The starting design was a 90-residue helical minibinder that laid its first two helices against the CheY-like receiver domain of a Flavobacteriaceae response regulator, a protein that also has a helix-turn-helix DNA-binding domain.

Target sequence: MKTINAICLIDDDPITIFSVKKLIEVTKITQQVISFNNGIEALDYYKNTSTELFPTLILLDLNMPIIDGWEFIDAFSKLEISKKTFIYILTSSINPEDIKKVDEYDKKHPFSIKHLIKPVTKEKLNELAISICN

Starting binder: SRLVREFVEILVEVFRRVETLPDTEEARNGLVGEQAVLVDLMRKQFSGSEQIEVVRRTLESVRLGNLTPGREEVVRRQRQLFRDLVAEAQ

Co-folded model of the target and the binder:
């Protein structure tokens, strides 16, 4: 079964960090999860890691200290990463304006940007993995 | 056990968020949904009712302030999920 090489989880919410890590253990969609409580640390990781090891999937919360999720995406795009990367924005809202902004960002950048409505569940992670790996 | 303590600590955090929960249906459903995910994880990771009962008892002992009727309903729903989980495990 094809799996995701690694998942980068960027969220300052300890509940989300705990639950997603446990869900990954249960679903086995990846061998590795790397988590950061803010976008700056995640950017530093990408700057200091070889392209071959870049996590293919980023799960990204919008409301974070220091820089928000939109600011993270803008900064991430400047790294000019050639490896195919999937960003899923974790949102608690079906707010049409946020969904429209996700769509605009997806068109603007060379990497995939989609949204995932919280809570992150086993079923949602499995569906996401199928979409990315197939 | 260590796993029981980890779940208790996270679930207490979920319960305490009720004290500052926005008074909207979306916020209430979101918090209950997060707890439901944690309950499902417990169902998969604990083999017996004794561990689940420890978590349930601990959560029932948590004292919460700032309870509006909407927040009280959330607490009631959250506690019921654990009572149901204990019953399933027996």
């Amino acid at each position: 079964m094809k799996t995701i090489n690694a998942i980068c989880l960027i969220d300052d919410d300890p509940i989300t960090i705990f639950s997603v890590k446990k869900l990954i253990e249960v679903t086995k969609i990846t061998q590795q999860v790397i988590s950061f409580n803010n976008g700056i640390e995640a950017l530093d990781y990408y700057k200091n890691t070889s392209t071959e090891l870049f996590p293919t999937l980023i799960l990204l919360d919008l409301n974070m200290p220091i820089i928000d999720g939109w600011e993270f995406i803008d900064a991430f795009s400047k790294l000019e990463i050639s490896k195919k990367t999937f960003i899923y924005i974790l949102t608690s809202s079906i707010n049409p304006e946020d969904i429209k902004k996700v769509d605009e960002y997806d068109k603007k950048h060379p990497f995939s940007i989609k949204h995932l409505i919280k809570p992150v569940t086993k079923e949602k992670l499995n569906e996401l993995a199928i979409s990315i790996c197939n | 056990s260590r796993l029981v303590r980890e779940f208790v600590e996270i679930l207490v955090e979920v319960f305490r968020r009720v004290e500052t929960l926005p008074d909207t249906e979306e916020a209430r459903n979101g918090l209950v949904g997060e707890q439901a995910v944690l309950v499902d994880l417990m169902r998969k990771q604990f083999s017996g009712s004794e561990q689940i009962e420890v978590v349930r008892r601990t959560l029932e002992s948590v004292r919460l302030g700032n309870l509006t009727p909407g927040r009280e309903e959330v607490v009631r729903r959250q506690r019921q999920l654990f009572r149901d989980l204990v019953a399933e495990a027996q």

Binder helix 1 ran past the target's Ile15 and Phe18, with salt bridges to Asp13 and Lys22. Helix 2 also touched Phe18 and covered the target's Lys22, Leu23 and Val26, reaching out to loop residues Ser93 and Pro119. Nothing here was measured: the structures were predicted, and every gain or loss in binding reflects how a model rated the interface. Each variant was a mutation of the binder, compared with the baseline, the best design up to that point.

The run began with p.Val37Phe, at a helix 2 valine that rested against the target's Leu23 and Pro119. The modelled interaction became much weaker. The variant could not be placed on the target with confidence, so its contacts were unknown. An aromatic ring probably needed more room than there was between the target's helix and loop.

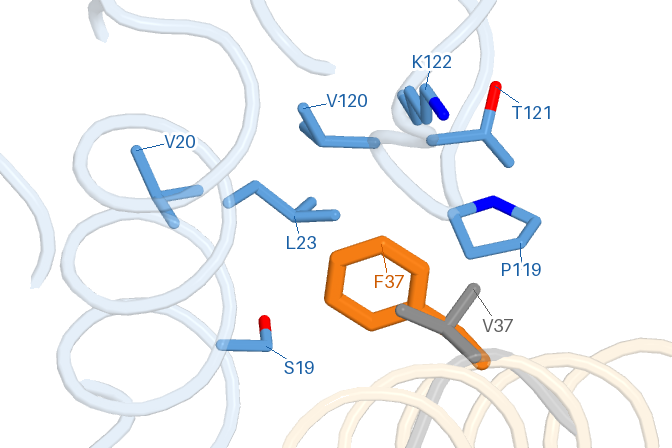
The p.Val37Phe variant laid onto the earlier pose near Leu23 and Pro119, with the old side chain gray, the new one orange and target residues blue. Each close-up shows one of several predicted models, with close polar atoms joined by dashes; the text goes by what most predictions agree on, which may be fewer bonds.

In helix 1, p.Phe7Met replaced a ring that lay against the target's Phe18. Predicted binding fell sharply, and no reliable pose emerged. Methionine is hydrophobic too, but its flexible chain may have been a poor substitute for a flat, rigid surface meeting another aromatic ring.

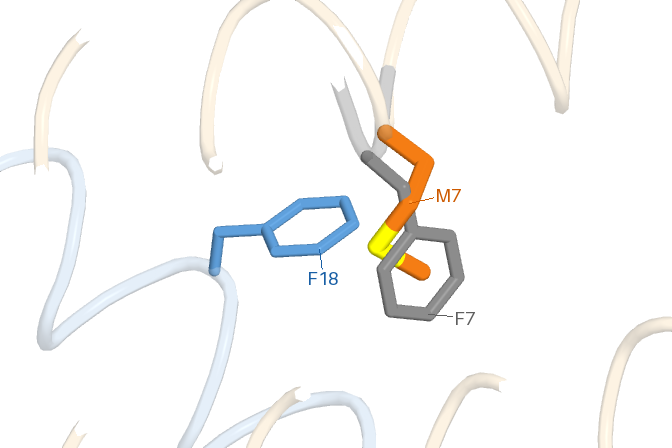
The p.Phe7Met mutation beside the target's Phe18.

The mutation p.Ser49Glu lay in helix 3, where the serine had no consistent contact with the target. The modelled interaction grew much stronger, and this variant became the baseline. Glu49 made no consistent contact either, although binder Glu34 now leaned on the target's Pro119. The contacts did not explain so large a gain; an indirect effect on the binder's fold or overall charge was possible.

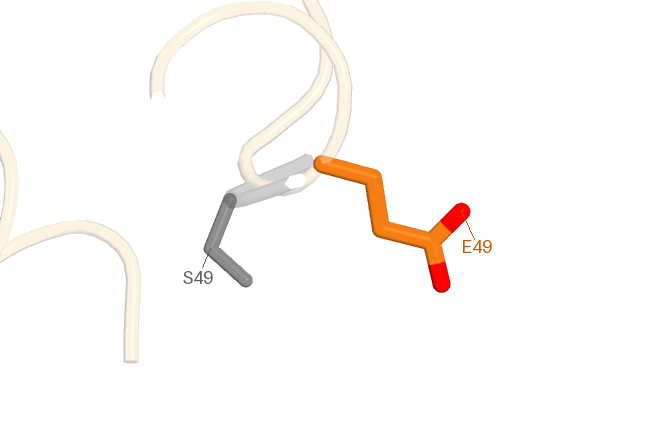
The p.Ser49Glu mutation, with no target residue near enough to be drawn.

Back in helix 1, p.Glu6His changed a glutamate that sat against the target's Phe18. The result was a far weaker modelled interaction, with no trustworthy placement of the binder. Glu6 had paired with the target's Lys22 in the starting design, so losing a negative charge near that lysine could have been the cost.

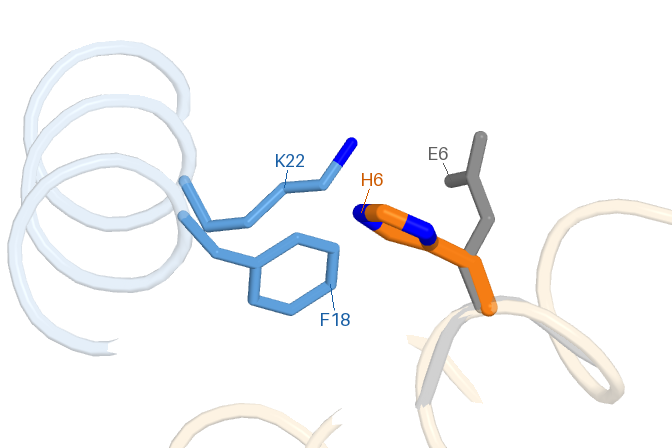
The p.Glu6His variant laid onto the earlier pose, with target Phe18 and Lys22.

With p.Glu6Arg, the same glutamate beside target Phe18 became positively charged. This too greatly weakened the computed interaction and left the pose uncertain. Arginine might have repelled the target's Lys22, but the mostly neutral histidine had also fared badly, suggesting that the position needed the acid itself.

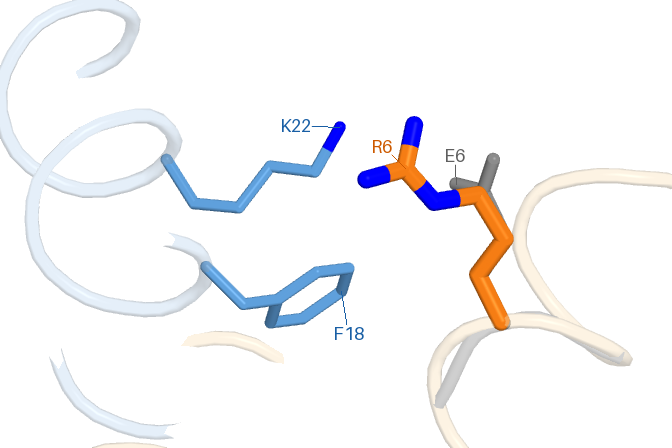
The p.Glu6Arg variant laid onto the earlier pose, with target Phe18 and Lys22.

On helix 2, p.Gln45Arg altered a residue that only grazed the target's Lys22, Glu25 and Val26. The modelled interaction was much weaker. The binder shifted on the target, and Arg45 found no lasting partner. A long cationic side chain near target Lys22 may have disfavored the old placement, though the contacts did not establish this.

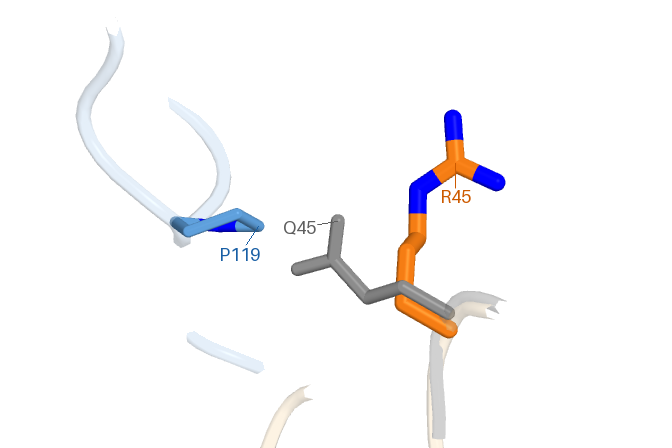
The p.Gln45Arg mutation, with the old binder laid onto the new pose and target Pro119 drawn.

One turn earlier, p.Leu41Phe enlarged a side chain that nestled against the target's Lys22 and Leu23. Predicted binding was essentially unchanged, and the baseline stayed. The ring kept Lys22 but traded Leu23 for Val26. Elsewhere, binder Glu26 met target Ser92, Glu34 left target Pro119, and Lys44 was no longer close to target Lys122. The site seemed to accommodate the ring through adjustments that roughly cancelled out.

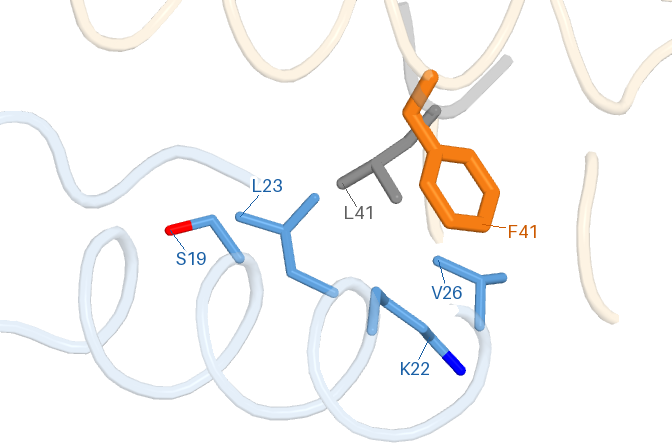
The p.Leu41Phe mutation among target Ser19, Lys22, Leu23 and Val26.

The variant p.Leu41Met put an unbranched chain in place of that leucine on target Lys22 and Leu23. Here the modelled interaction weakened greatly. Methionine kept both neighbors and added the target's Ser19, so lost contacts were not the explanation. Its flexibility may have given a less well-defined fit than either leucine or a rigid ring.

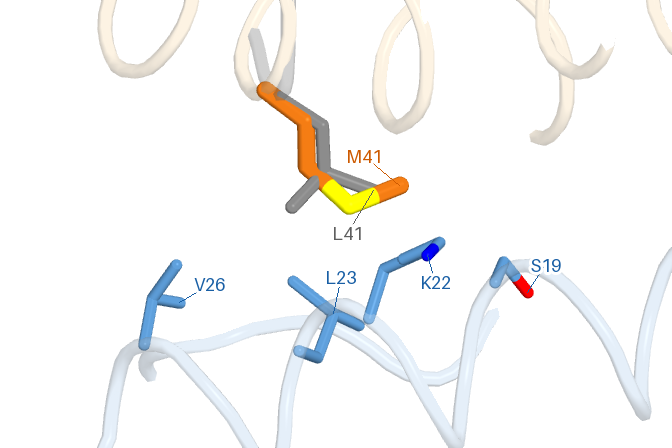
The p.Leu41Met mutation among target Ser19, Lys22, Leu23 and Val26.

Next came p.Glu13Gly, which removed a helix 1 side chain lying against the target's Ile15. A large drop in predicted binding followed, and the model could not settle on a pose. Glycine offers no side chain to cover an isoleucine and also tends to destabilize helices, so either effect could have been responsible.

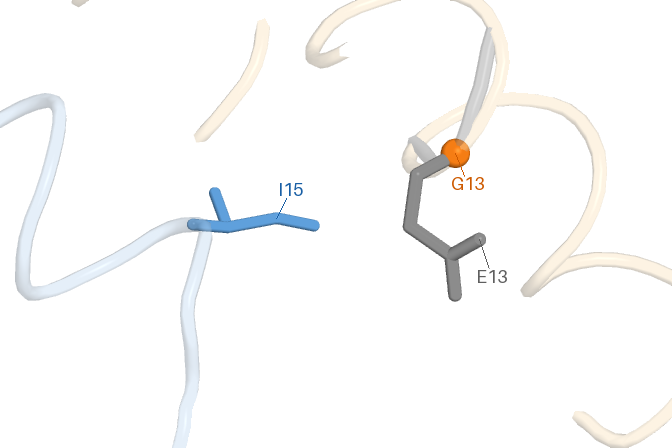
The p.Glu13Gly variant laid onto the earlier pose beside target Ile15.

The mutation p.Arg17Tyr replaced a helix 1 arginine that formed a salt bridge with the target's Asp13 and also touched Ile15. The computed interaction came out far weaker, without a dependable pose. Tyrosine could in principle cover a hydrophobic neighbor, but it has no positive charge for the aspartate, which was the likely problem.

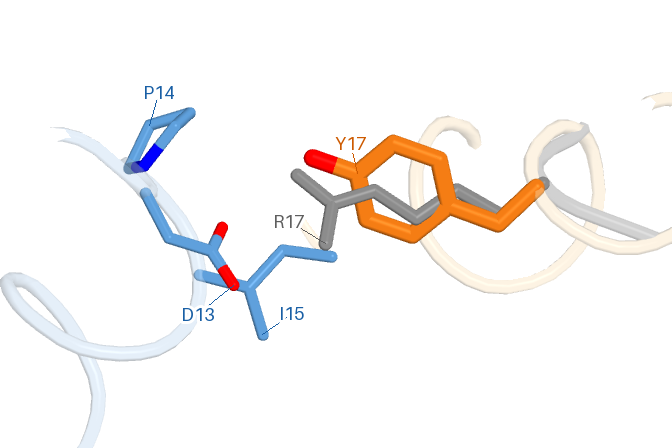
The p.Arg17Tyr variant laid onto the earlier pose near target Asp13, Pro14 and Ile15.

In p.Glu34Gln, an amide replaced a helix 2 acid that contacted the target's Ile15 and Pro119. The modelled interaction strengthened, and the mutation joined p.Ser49Glu in the baseline. Gln34 kept Ile15, left Pro119 and formed a hydrogen bond with target Asp13, while binder Glu26 gained one with target Ser92. In the starting design, Glu34 had sat close to the like charge of Asp13. Glutamine has nearly the same shape but is neutral and can donate hydrogen bonds, so it probably turned an unfavorable neighbor into a partner.

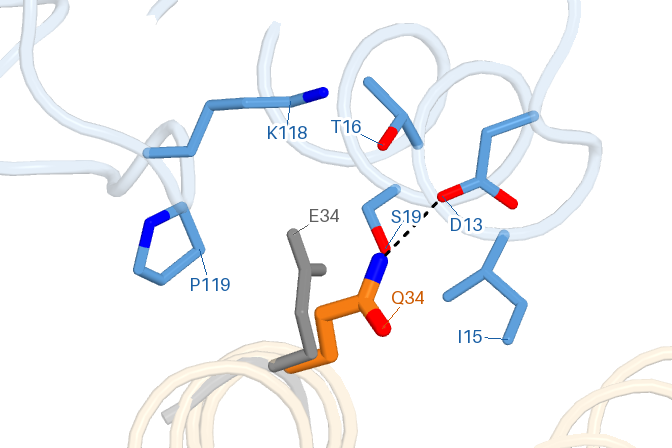
The p.Glu34Gln mutation with target Asp13, Ile15, Thr16 and Pro119.

On this baseline, p.Ile10Ala trimmed a helix 1 residue that touched both Ile15 and Phe18 of the target. It made little difference to the modelled interaction and was not kept. Alanine still reached Phe18 but lost Ile15. That contact appeared dispensable, perhaps because other binder residues also covered Ile15 and alanine suits a helix well.

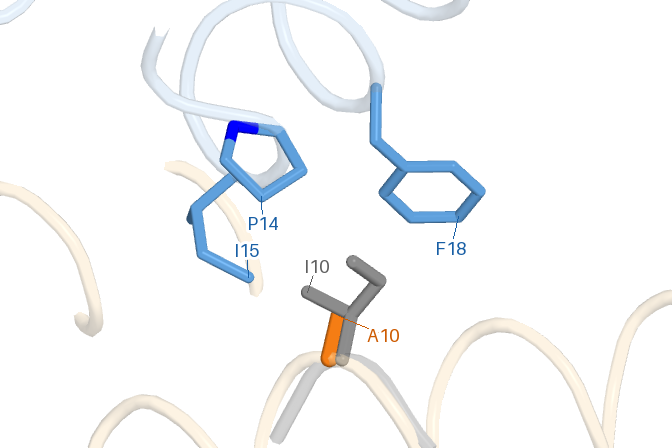
The p.Ile10Ala mutation near target Pro14, Ile15 and Phe18.

The mutation p.Leu41Met was then tried in the Gln34 background, where the leucine still lay on target Lys22 and Leu23. Once more, the modelled interaction was much weaker. Methionine again touched Ser19 as well as those residues, and this time binder Val37 lost its contacts with target Leu23 and Thr121. This suggested that methionine could disturb the packing of the adjacent helical turn.

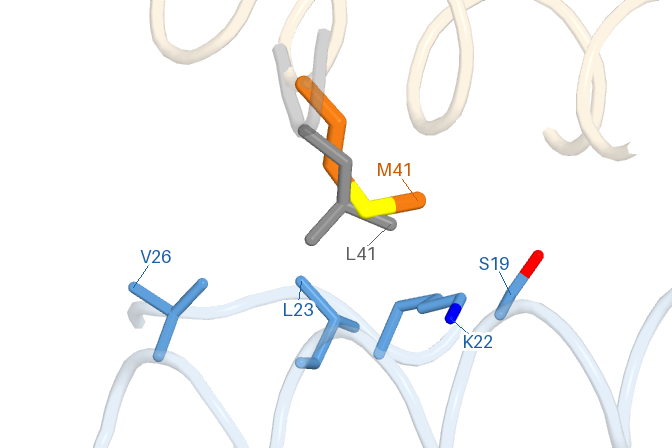
The p.Leu41Met mutation in the Gln34 background, with target Ser19, Lys22, Leu23 and Val26.

With p.Val37Ile, a single carbon was added to the valine, which in this baseline touched the target's Leu23, Pro119 and Thr121. The predicted interaction weakened. Isoleucine retained Leu23 and Pro119 but no longer met Thr121. Together with the larger penalty for phenylalanine, this pointed to a tight space in which extra bulk was costly.

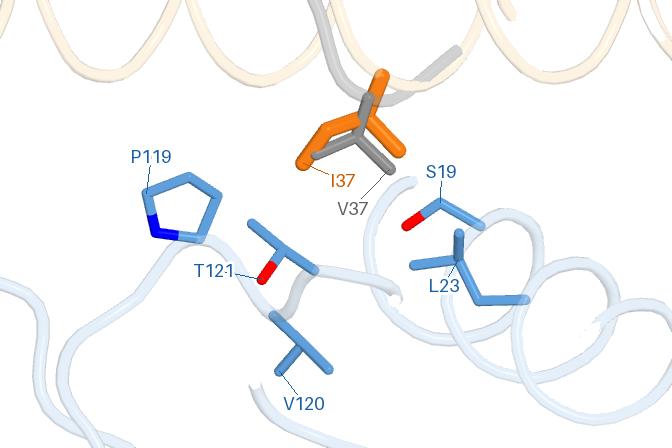
The p.Val37Ile mutation near target Leu23, Pro119 and Thr121.

At the neighboring position, p.Leu38Ala shortened the helix 2 leucine that pressed on the target's Phe18. The modelled interaction suffered a large loss, and the binder's placement became unreliable. A methyl group was presumably too short to cover the ring, and the leucine may also have supported packing between the binder's helices.

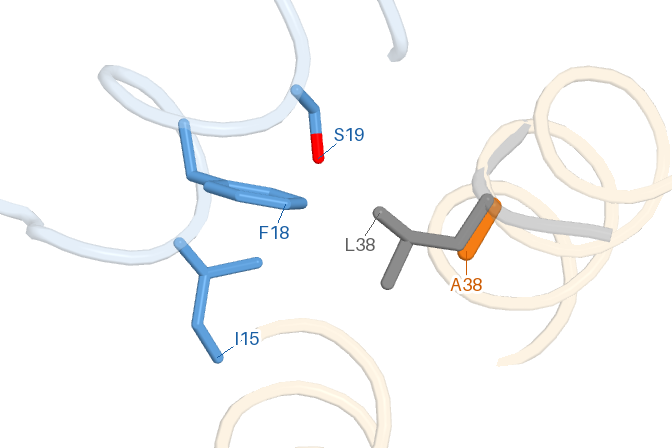
The p.Leu38Ala variant laid onto the earlier pose near target Ile15, Phe18 and Ser19.

The variant p.Leu41Ile moved the branch point of the side chain facing target Lys22 and Leu23. The modelled interaction held about level, so leucine was retained. Isoleucine touched the same residues. The position thus seemed to accept branched or aromatic hydrophobic side chains, which are less flexible than methionine.

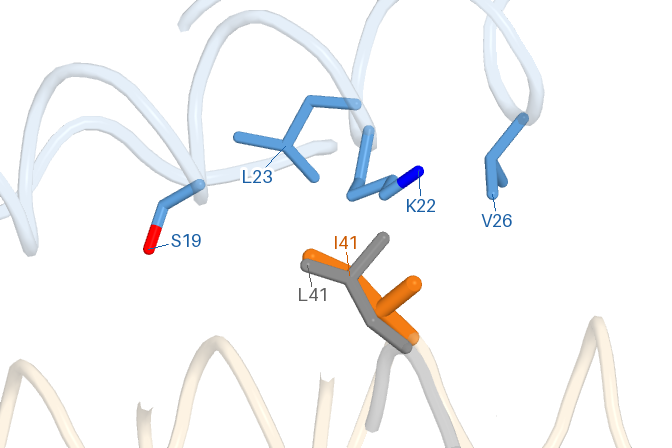
The p.Leu41Ile mutation among target Ser19, Lys22, Leu23 and Val26.

Further along helix 2, p.Lys44Asp reversed the charge of a lysine that rested on the target's Val26 and lay close to its Lys122. The modelled interaction got stronger, and the mutation was kept. Asp44 maintained the Val26 contact and formed a salt bridge with Lys122, so the gain probably came from replacing repulsion with attraction. Binder Val37 lost its contact with target Thr121, which suggested that this contact was not essential in itself.

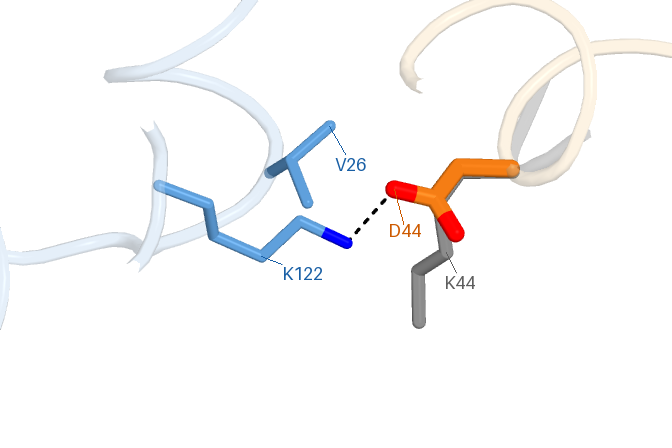
The p.Lys44Asp mutation with target Val26 and Lys122.

The best design overall was p.Glu34Gln+p.Lys44Asp+p.Ser49Glu. Its modelled interaction was much stronger than that of the starting design, and its interface was predicted with confidence.

Final binder: SRLVREFVEILVEVFRRVETLPDTEEARNGLVGQQAVLVDLMRDQFSGEEQIEVVRRTLESVRLGNLTPGREEVVRRQRQLFRDLVAEAQ

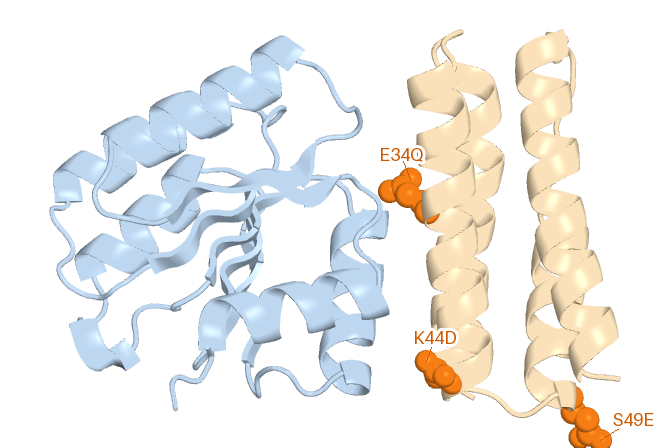
The whole final complex, with the target pale blue, the binder pale orange and the side chains that differ from the start as orange spheres.

For this target, the predictions favored a hydrophobic center with well-matched charges around it. The target's Phe18 was best served by an aromatic ring at binder position 7 and a full-sized leucine at 38. Target Ile15 was covered by binder Glu13, Val14 and Arg17, while position 10 could shrink to alanine. Against target Leu23 and Pro119, position 37 did best with a small valine, and position 41 accepted leucine, isoleucine or phenylalanine over target Lys22.

Around that center, the predictions favored acids at binder positions 6 and 44, facing target Lys22 and Lys122. Target Asp13 was best met by Arg17 and a neutral donor, Gln34, which in the final model also hydrogen-bonded to target Thr16. Binder Glu26 made hydrogen bonds with target Ser92 and Ser93, although it was never varied, and Glu49 helped without an evident contact. The predictions argued against extra bulk at binder position 37, methionine at 7 or 41, glycine at 13, alanine at 38, arginine at 45, giving up Glu6 or Arg17, and placing like charges beside the target's Asp13 or Lys122.